The target is a DUF4440 domain-containing protein from Bradyrhizobium.

Target sequence: MTQLPLANTGTVRFFRAWLDTFSGYVREVDYASARPLFHPDVLAFGTHNDVIPGLDQWVTTQWDNVWPKTTDFRFVLDQISVLASADGTMATVIAPWTSTGYHLDGSAFPRPGRATMIFSRNGNGWLCVHSHMSLNRGVPQASHADRPVKAW

Starting binder: VDDDDDLDLEDLISLIRAILANGDKSGAEIANLPILIRALKREGGDDDADFAEALLERLMDSNR

Computed backbone of the complex, before any changes:
Amino acid sequence: MTQLPLANTGTVRFFRAWLDTFSGYVREVDYASARPLFHPDVLAFGTHNDVIPGLDQWVTTQWDNVWPKTTDFRFVLDQISVLASADGTMATVIAPWTSTGYHLDGSAFPRPGRATMIFSRNGNGWLCVHSHMSLNRGVPQASHADRPVKAW
Amino acid sequence: VDDDDDLDLEDLISLIRAILANGDKSGAEIANLPILIRALKREGGDDDADFAEALLERLMDSNR
């Protein structure tokens, strides 16, 4: 029986910092800061669409429908798991997250979910090449806050 | 048993220095520098946090 290819402690700490940083950009609706974390051809899907090829399309079809319309997006950093390929060129991050959604009448509701994110190594750095975000079962899809986007 | 924390901080510092020393940084390395510097700020002591803050400011200036 082969054990899971768990990443070493240093790699796990890096991805905790990555997730913490990225969640801050989500809370600030800061697209300009978040975009460089992803490969331009990233393959993504989330809470609003099927598989989306490319960062620009992912922004217009998913980020626009979630980031300005929710608050308090945070990963549950002490519950993440990180898998790494034997050659250290790929990593998979599995992370639960929380956020706050809003009904049409402005009342708040908990909006938790989970993420699977896959990273490819390039030199001494990592870029996210796949992101799968899904809501926990029974969480309402739509959210109706309206916060400004930092596109630049 | 207690070496993990020391080795992790040294690993962060070594990685930041390796990337900063690379004259031909990849896009991934550039995108990751703020994350590494923030991790140093989070995981280190007061001196490490001050160093990380100064590094982040210099990085933002040099990469305009």

All structures and binding changes here are computed predictions, not experimental observations.

In the binder, loop residue S26 hydrogen-bonds to the backbone of target N122, while E29 in helix 2 touches target G123 and hydrogen-bonds to N124. Do the swaps S26→T and E29→Q leave the target bound more firmly than the parent does, the parent being the best design so far?

Prediction: No, less firmly. The model cannot place this variant reliably, so its contacts are unknown and neither swap can be singled out.

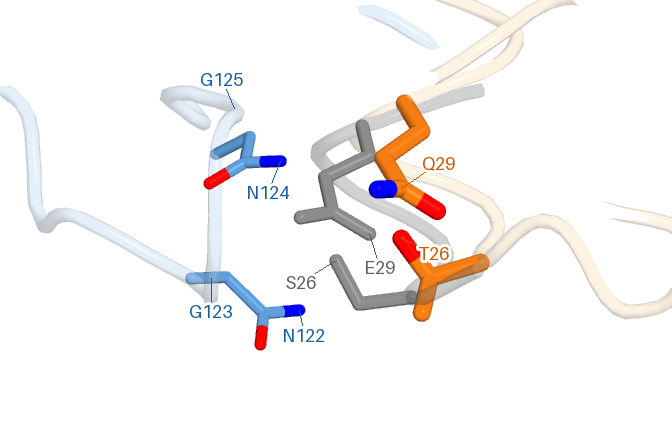
S26→T and E29→Q beside target N122, G123 and N124, with old side chains gray, new ones orange and target residues blue. Throughout, dashed lines are the polar contacts of just the one model drawn; only those that persist from model to model count as bonds in the text.

Binder loop residue D8 forms a salt bridge with target R13. Does D8→H give the target a stronger partner?

Prediction: No, an equivalent one, and the parent stays. Histidine makes no lasting contact, and binder R38 leaves target T21. The salt bridge appears dispensable.

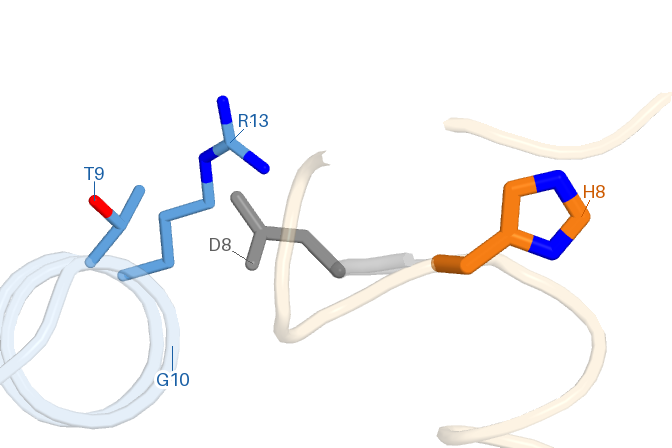
D8→H near target T9, G10 and R13.

Binder loop residue D4 grazes target R13, and I35 in helix 2 rests against target F14, A17, W18 and T21. Would D4→L with I35→V be worth keeping?

Prediction: Yes, binding improves, and both swaps enter the parent. L4 has no regular contact, while V35 touches the same residues as isoleucine did. The smaller side chain may fit this largely hydrophobic patch more comfortably, but the contacts do not establish which swap helps.

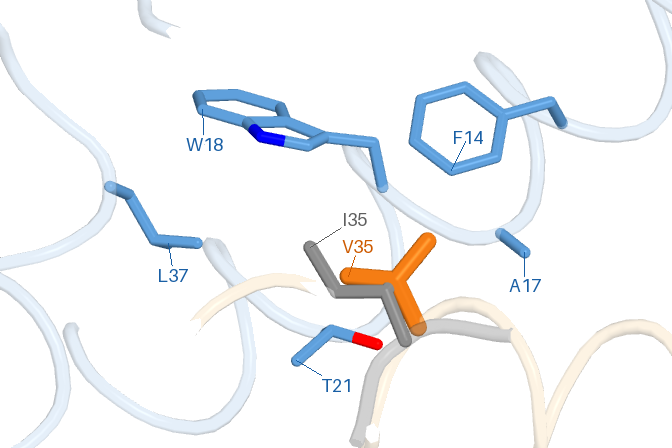
I35→V among target F14, A17, W18, T21 and L37.

Binder A39, in helix 2, only brushes target A17. Does A39→I tend to improve or spoil binding?

Prediction: It seems to do neither, and is not kept. Isoleucine reaches target F14 and A17, and binder A28 picks up target G125, so extra contact need not bring a benefit.

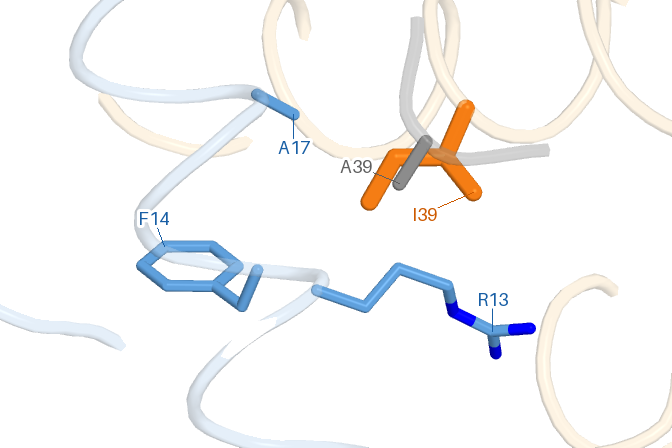
A39→I near target R13, F14 and A17.

Binder A28, early in helix 2, lies against target N122 and L127. If the binder carried A28→L, would binding get stronger?

Prediction: No, it would stay about the same, so alanine remains. Leucine adds target G125 and W126 to its neighbors, while binder A31 loses target L37, perhaps offsetting the gain.

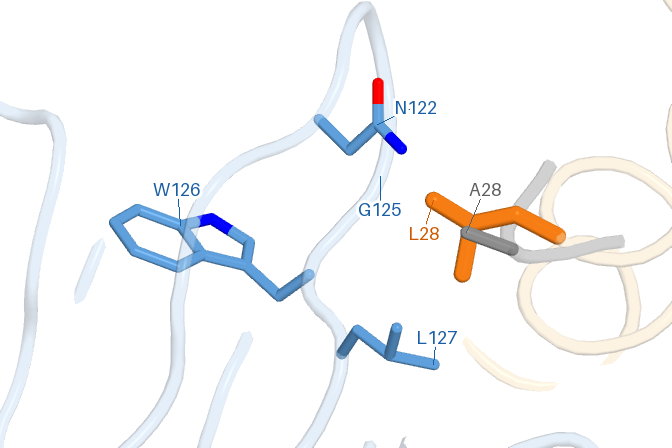
A28→L beside target N122, G125, W126 and L127.

In binder helix 2, A31 sits against target P36 and L37, and E43 forms a salt bridge with target R13. Is the target held more firmly with A31→K and E43→A?

Prediction: No, less firmly, and the parent stands. The binder adopts a different pose in which neither new residue keeps a contact. A long, charged lysine may suit that nonpolar spot poorly, though the lost salt bridge could also matter.

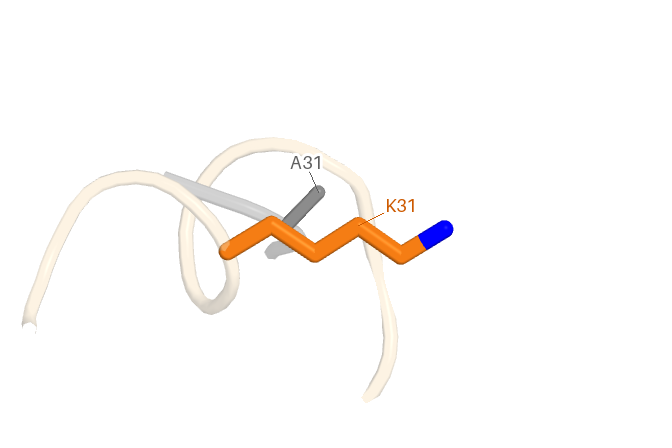
A31→K, with the old binder laid onto the new pose and no target residue near enough to draw.

Binder E29 hydrogen-bonds to target N124, and N32, a turn along helix 2, touches target G125 and hydrogen-bonds to the backbone of W126. Do E29→D and N32→R make a stronger partner?

Prediction: No, a weaker one, so both are dropped. The pose changes, and neither replacement holds on to the target. Aspartate may be too short, or arginine too long, to reproduce the original hydrogen bonds.

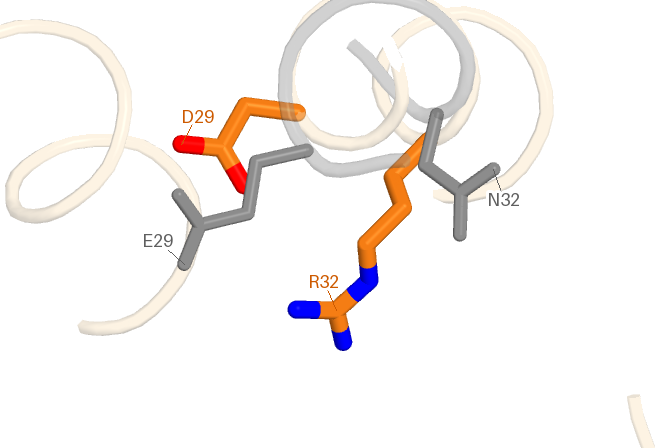
E29→D and N32→R, with the old binder laid onto the new pose and no target residue near enough to draw.

Binder D6 in the opening loop and D48 in helix 3 have no regular target contact, while L36 in helix 2 touches target F14. Would D6→L, L36→Q and D48→E be worth adopting?

Prediction: Yes, binding improves greatly, and all three join the parent. L6 settles against target G10, R13 and F14, Q36 still touches F14, and E48 stays clear. The pose shifts, bringing binder D5 against target T11 and F14 with a hydrogen bond to T11, while binder L15, A31 and R38 lose contacts. Leucine covering the aromatic ring and anchoring the loop is a plausible explanation, although no swap is tested alone.

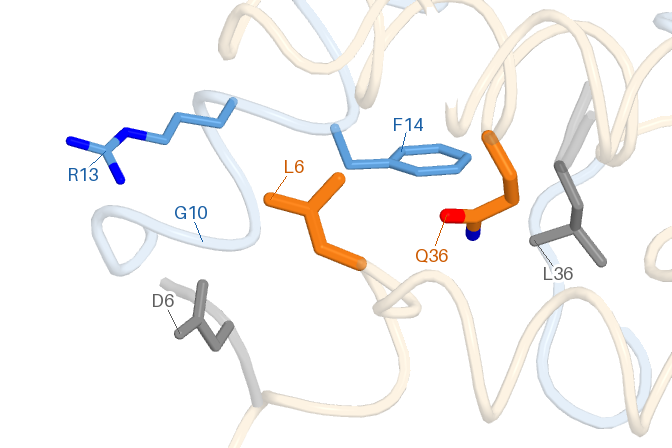
D6→L and L36→Q near target G10, R13 and F14, with the old binder laid onto the new pose.

Binder I19, in helix 1, now has no stable target contact, whereas S26 hydrogen-bonds to both the backbone and side chain of target N122. Do I19→Y and S26→T improve or spoil binding?

Prediction: They spoil it badly and are discarded. Neither new residue engages the target, the pose shifts, and binder D5 loses contacts with target T11, F14 and W126. Threonine keeps a hydroxyl, but its added methyl may hinder the approach to N122. Both variants carrying it fall behind, each with another swap that could be responsible.

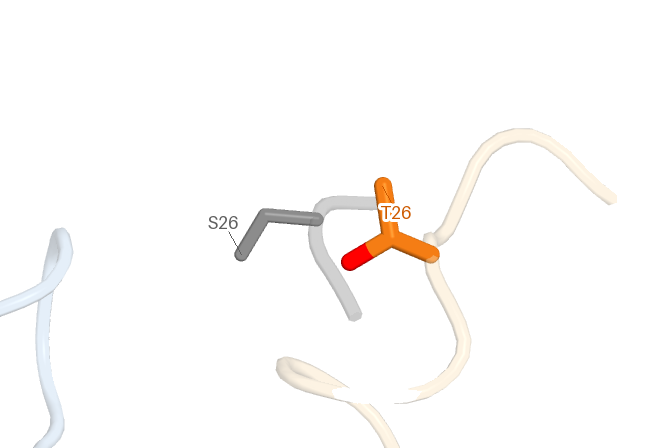
S26→T, with the old binder laid onto the new pose and no target residue near enough to draw.

Binder D5 hydrogen-bonds to target T11 and W126, touches F14 and forms a salt bridge with R121. Binder R42, in helix 2, touches target A17 and pairs with D20. With D5→A and R42→A, would binding get stronger?

Prediction: No, it would weaken, and the parent is retained. A5 still touches target T11 and F14, A42 loses contact, and binder R38 gains a hydrogen bond to target T21. That bond apparently cannot make up for the polar interactions removed.

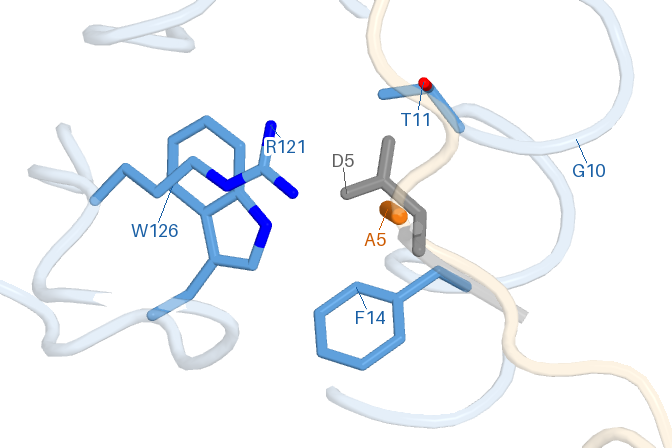
D5→A among target T11, F14, R121 and W126.

Binder L6 rests on target G10, R13 and F14. In helix 2, G27 skims target N122 and E29 hydrogen-bonds to N124. Do L6→Y, G27→A and E29→H leave the target bound more firmly?

Prediction: No, less firmly, and none is kept. Y6 retains target G10 and R13 but misses F14, A27 makes no lasting contact, and H29 merely brushes N124. Binder S26 also loses a hydrogen bond to target N122. Poorer coverage of F14 and a looser hold on the N122–N124 turn could both contribute.

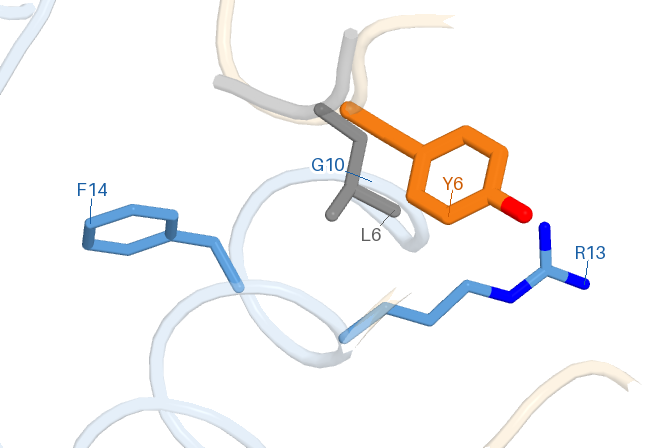
L6→Y near target G10, R13 and F14.

Binder loop residue L4 makes only glancing contact with target R121 and N124. Does L4→E give the target a stronger partner?

Prediction: No, an equivalent one, so leucine stays. Glutamate forms no persistent contact, even with positively charged R121 nearby. This tolerance hints that I35→V mattered more than D4→L in their shared variant.

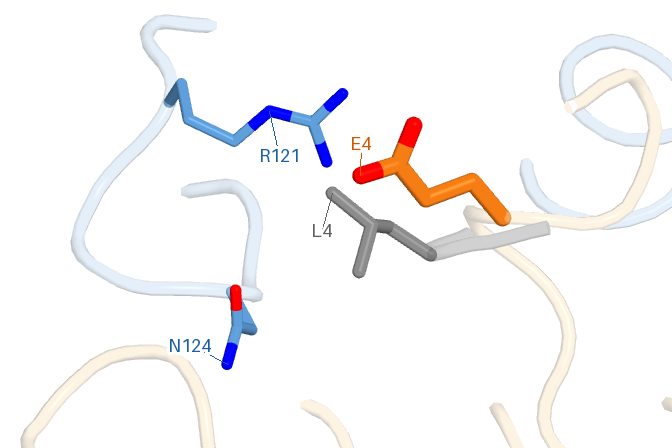
L4→E near target R121 and N124.

Binder L12, in helix 1, has no regular contact with the target. Would L12→F be worth keeping?

Prediction: Yes, binding improves, and this variant becomes the parent. Phenylalanine does not engage the target either, so the contacts leave the gain unexplained. The larger ring might steady the binder's own fold.

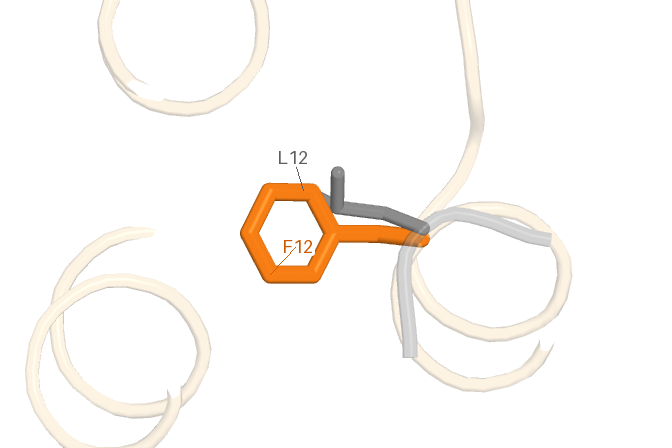
L12→F, with no target residue near enough to draw.

Binder D5 bonds with target T11, R121 and W126. Binder A28 lies against target N122, G125, W126 and L127, its backbone hydrogen-bonding to N122, while D61 in helix 3 is off the interface. Do D5→A, A28→S and D61→K improve or spoil binding?

Prediction: They spoil it severely, and the parent stands. A5 touches only target F14. S28 hydrogen-bonds to the backbone of target N122 but loses W126, K61 stays clear, and binder S26 loses a bond to N122. Disturbing two polar contact sites together may explain the size of the drop.

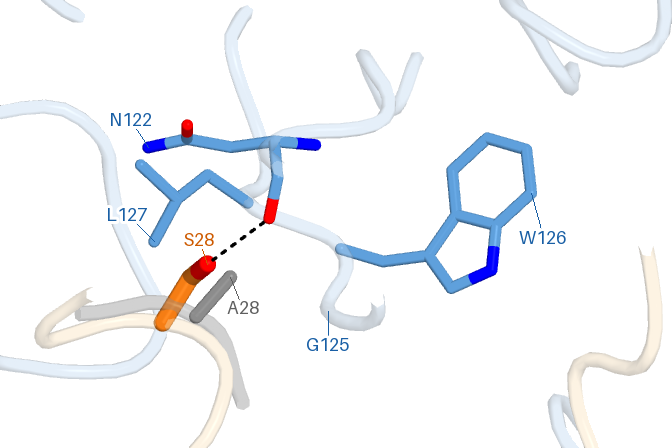
A28→S beside target N122, G125, W126 and L127.

Binder A28 has those same contacts, and M60 in helix 3 has no stable ones. If the binder carried A28→S and M60→I, would binding get stronger?

Prediction: No, it would weaken, so neither is kept. S28 hydrogen-bonds to target N122 and touches L127 but loses G125 and W126, while I60 stays away. Binder S26 loses its bond to the target's N122 backbone, and binder E29 its bond to target N124. The new hydroxyl may unsettle its neighbors' bonding, though M60→I could contribute.

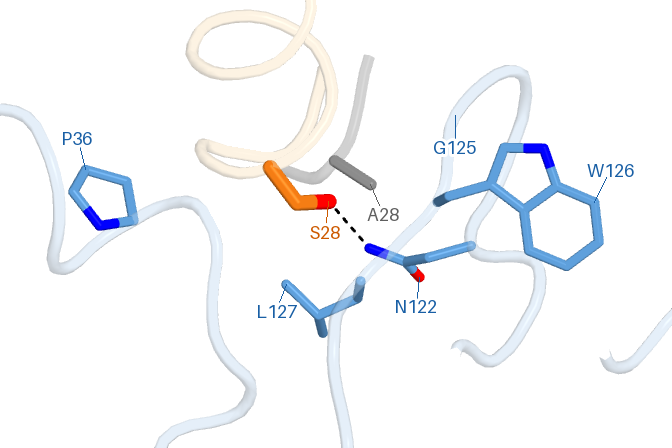
A28→S near target P36, N122, G125, W126 and L127.

Binder S26 hydrogen-bonds to target N122, A39 grazes target A17, and R42 forms a salt bridge with target D20. Is the target held more firmly with S26→D, A39→P and R42→Q?

Prediction: No, far less firmly, and all are dropped. No reliable pose emerges. On chemical grounds, proline could disrupt helix 2, glutamine lacks the charge to pair with D20, and aspartate may fit poorly where serine sat.

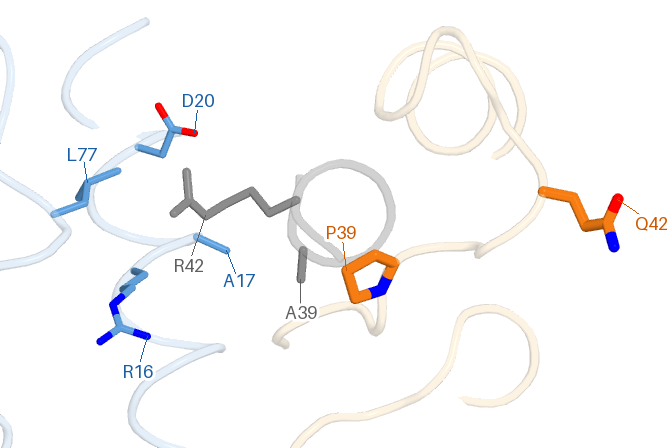
A39→P and R42→Q near target R16, A17 and D20, with the variant laid onto the earlier design's pose.

Binder D5 links the opening loop to target T11, F14, R121 and W126. Does D5→A by itself make a stronger partner?

Prediction: No, a weaker one, so aspartate stays. Alanine keeps only target F14, and binder A28 loses its bond to target N122 and its contact with W126. This variant isolates the swap, suggesting that the carboxylate's hydrogen bonds and salt bridge help seat the binder.

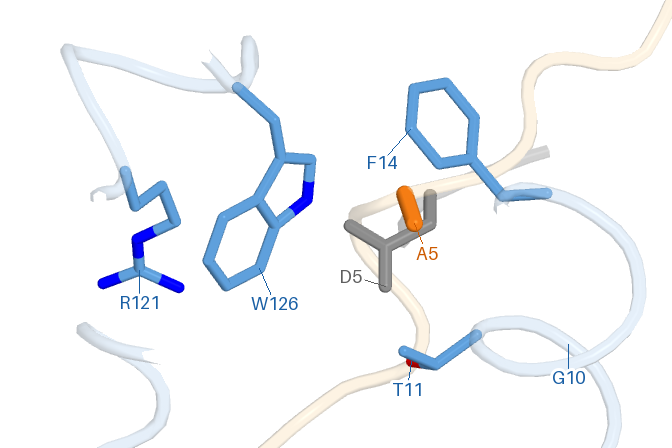
D5→A among target T11, F14, R121 and W126.

Binder I30, in helix 2, has no regular target contact, unlike the well-connected D5. Would D5→A together with I30→L be worth adopting?

Prediction: No, binding declines sharply, and the parent stands. A5 touches target T11 and F14 without polar bonds, L30 stays clear, and binder A28 again loses its bond to target N122. The drop exceeds that for D5→A alone, so I30→L seems to add a cost, possibly through the binder's internal packing.

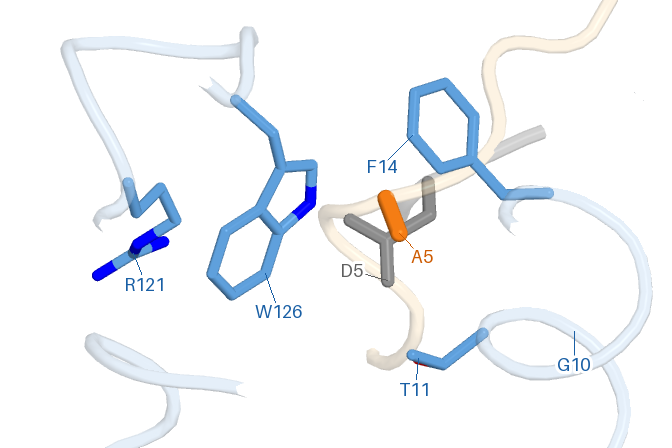
D5→A near target G10, T11, F14, R121 and W126.

Binder D5 pairs with target R121. In helix 2, N32 touches target F14 and hydrogen-bonds to the backbone of W126, and P34 brushes target T21 and Y25. Do D5→K, N32→V and P34→A improve or spoil binding?

Prediction: They spoil it greatly, and none is kept. The model finds no dependable pose. Lysine would put a positive charge near R121, and valine has no side-chain group for hydrogen bonding, but the separate effects are unknown.

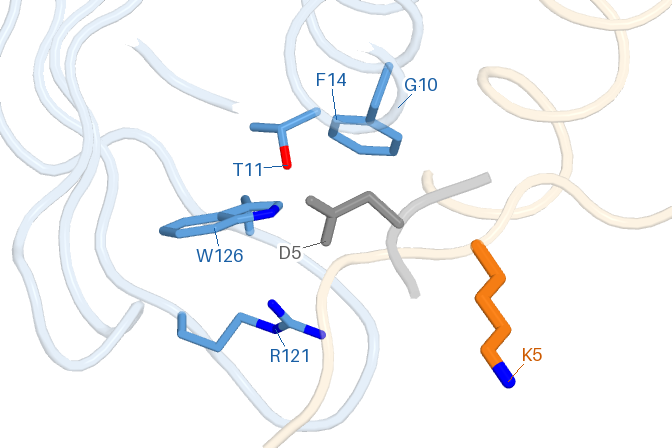
D5→K near target T11, F14, R121 and W126.

The best design carries D4→L, D6→L, L12→F, I35→V, L36→Q and D48→E. It is predicted to bind far better than the starting binder, with a confidently modelled interface.

Final binder: VDDLDLLDLEDFISLIRAILANGDKSGAEIANLPVQIRALKREGGDDEADFAEALLERLMDSNR

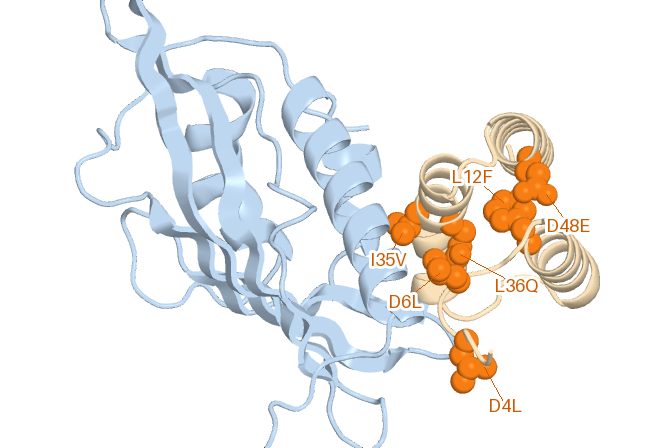
The final complex, with the target pale blue, the binder pale orange and side chains that differ from the start as orange spheres.

The predictions favor a binder that covers the target's helical patch around F14 and surrounds it with well-placed polar bonds. The clearest requirement is aspartate at binder position 5, facing target T11, R121 and W126. Leucine at binder position 6 covers target R13 and F14, and compact, nonpolar valine at 35 meets target F14, A17, W18 and T21, although both arrived with other swaps. Phenylalanine at binder position 12 helps without a direct contact.

Along target N122–L127, the predictions favor the binder's serine at 26, a nonpolar residue at 28, glutamate at 29 and asparagine at 32. They also support keeping binder A31 against target P36 and binder R42 and E43 opposite target D20 and R13. This evidence comes mostly from combined swaps.

Added hydrophobic bulk at binder positions 28 and 39 brings no predicted gain. The changes to avoid are removing the charge at binder position 5 and, less certainly, reversing it, altering the hydrogen-bonding side chains at 26, 29 and 32, or placing serine at 28, leucine at 30 or proline at 39.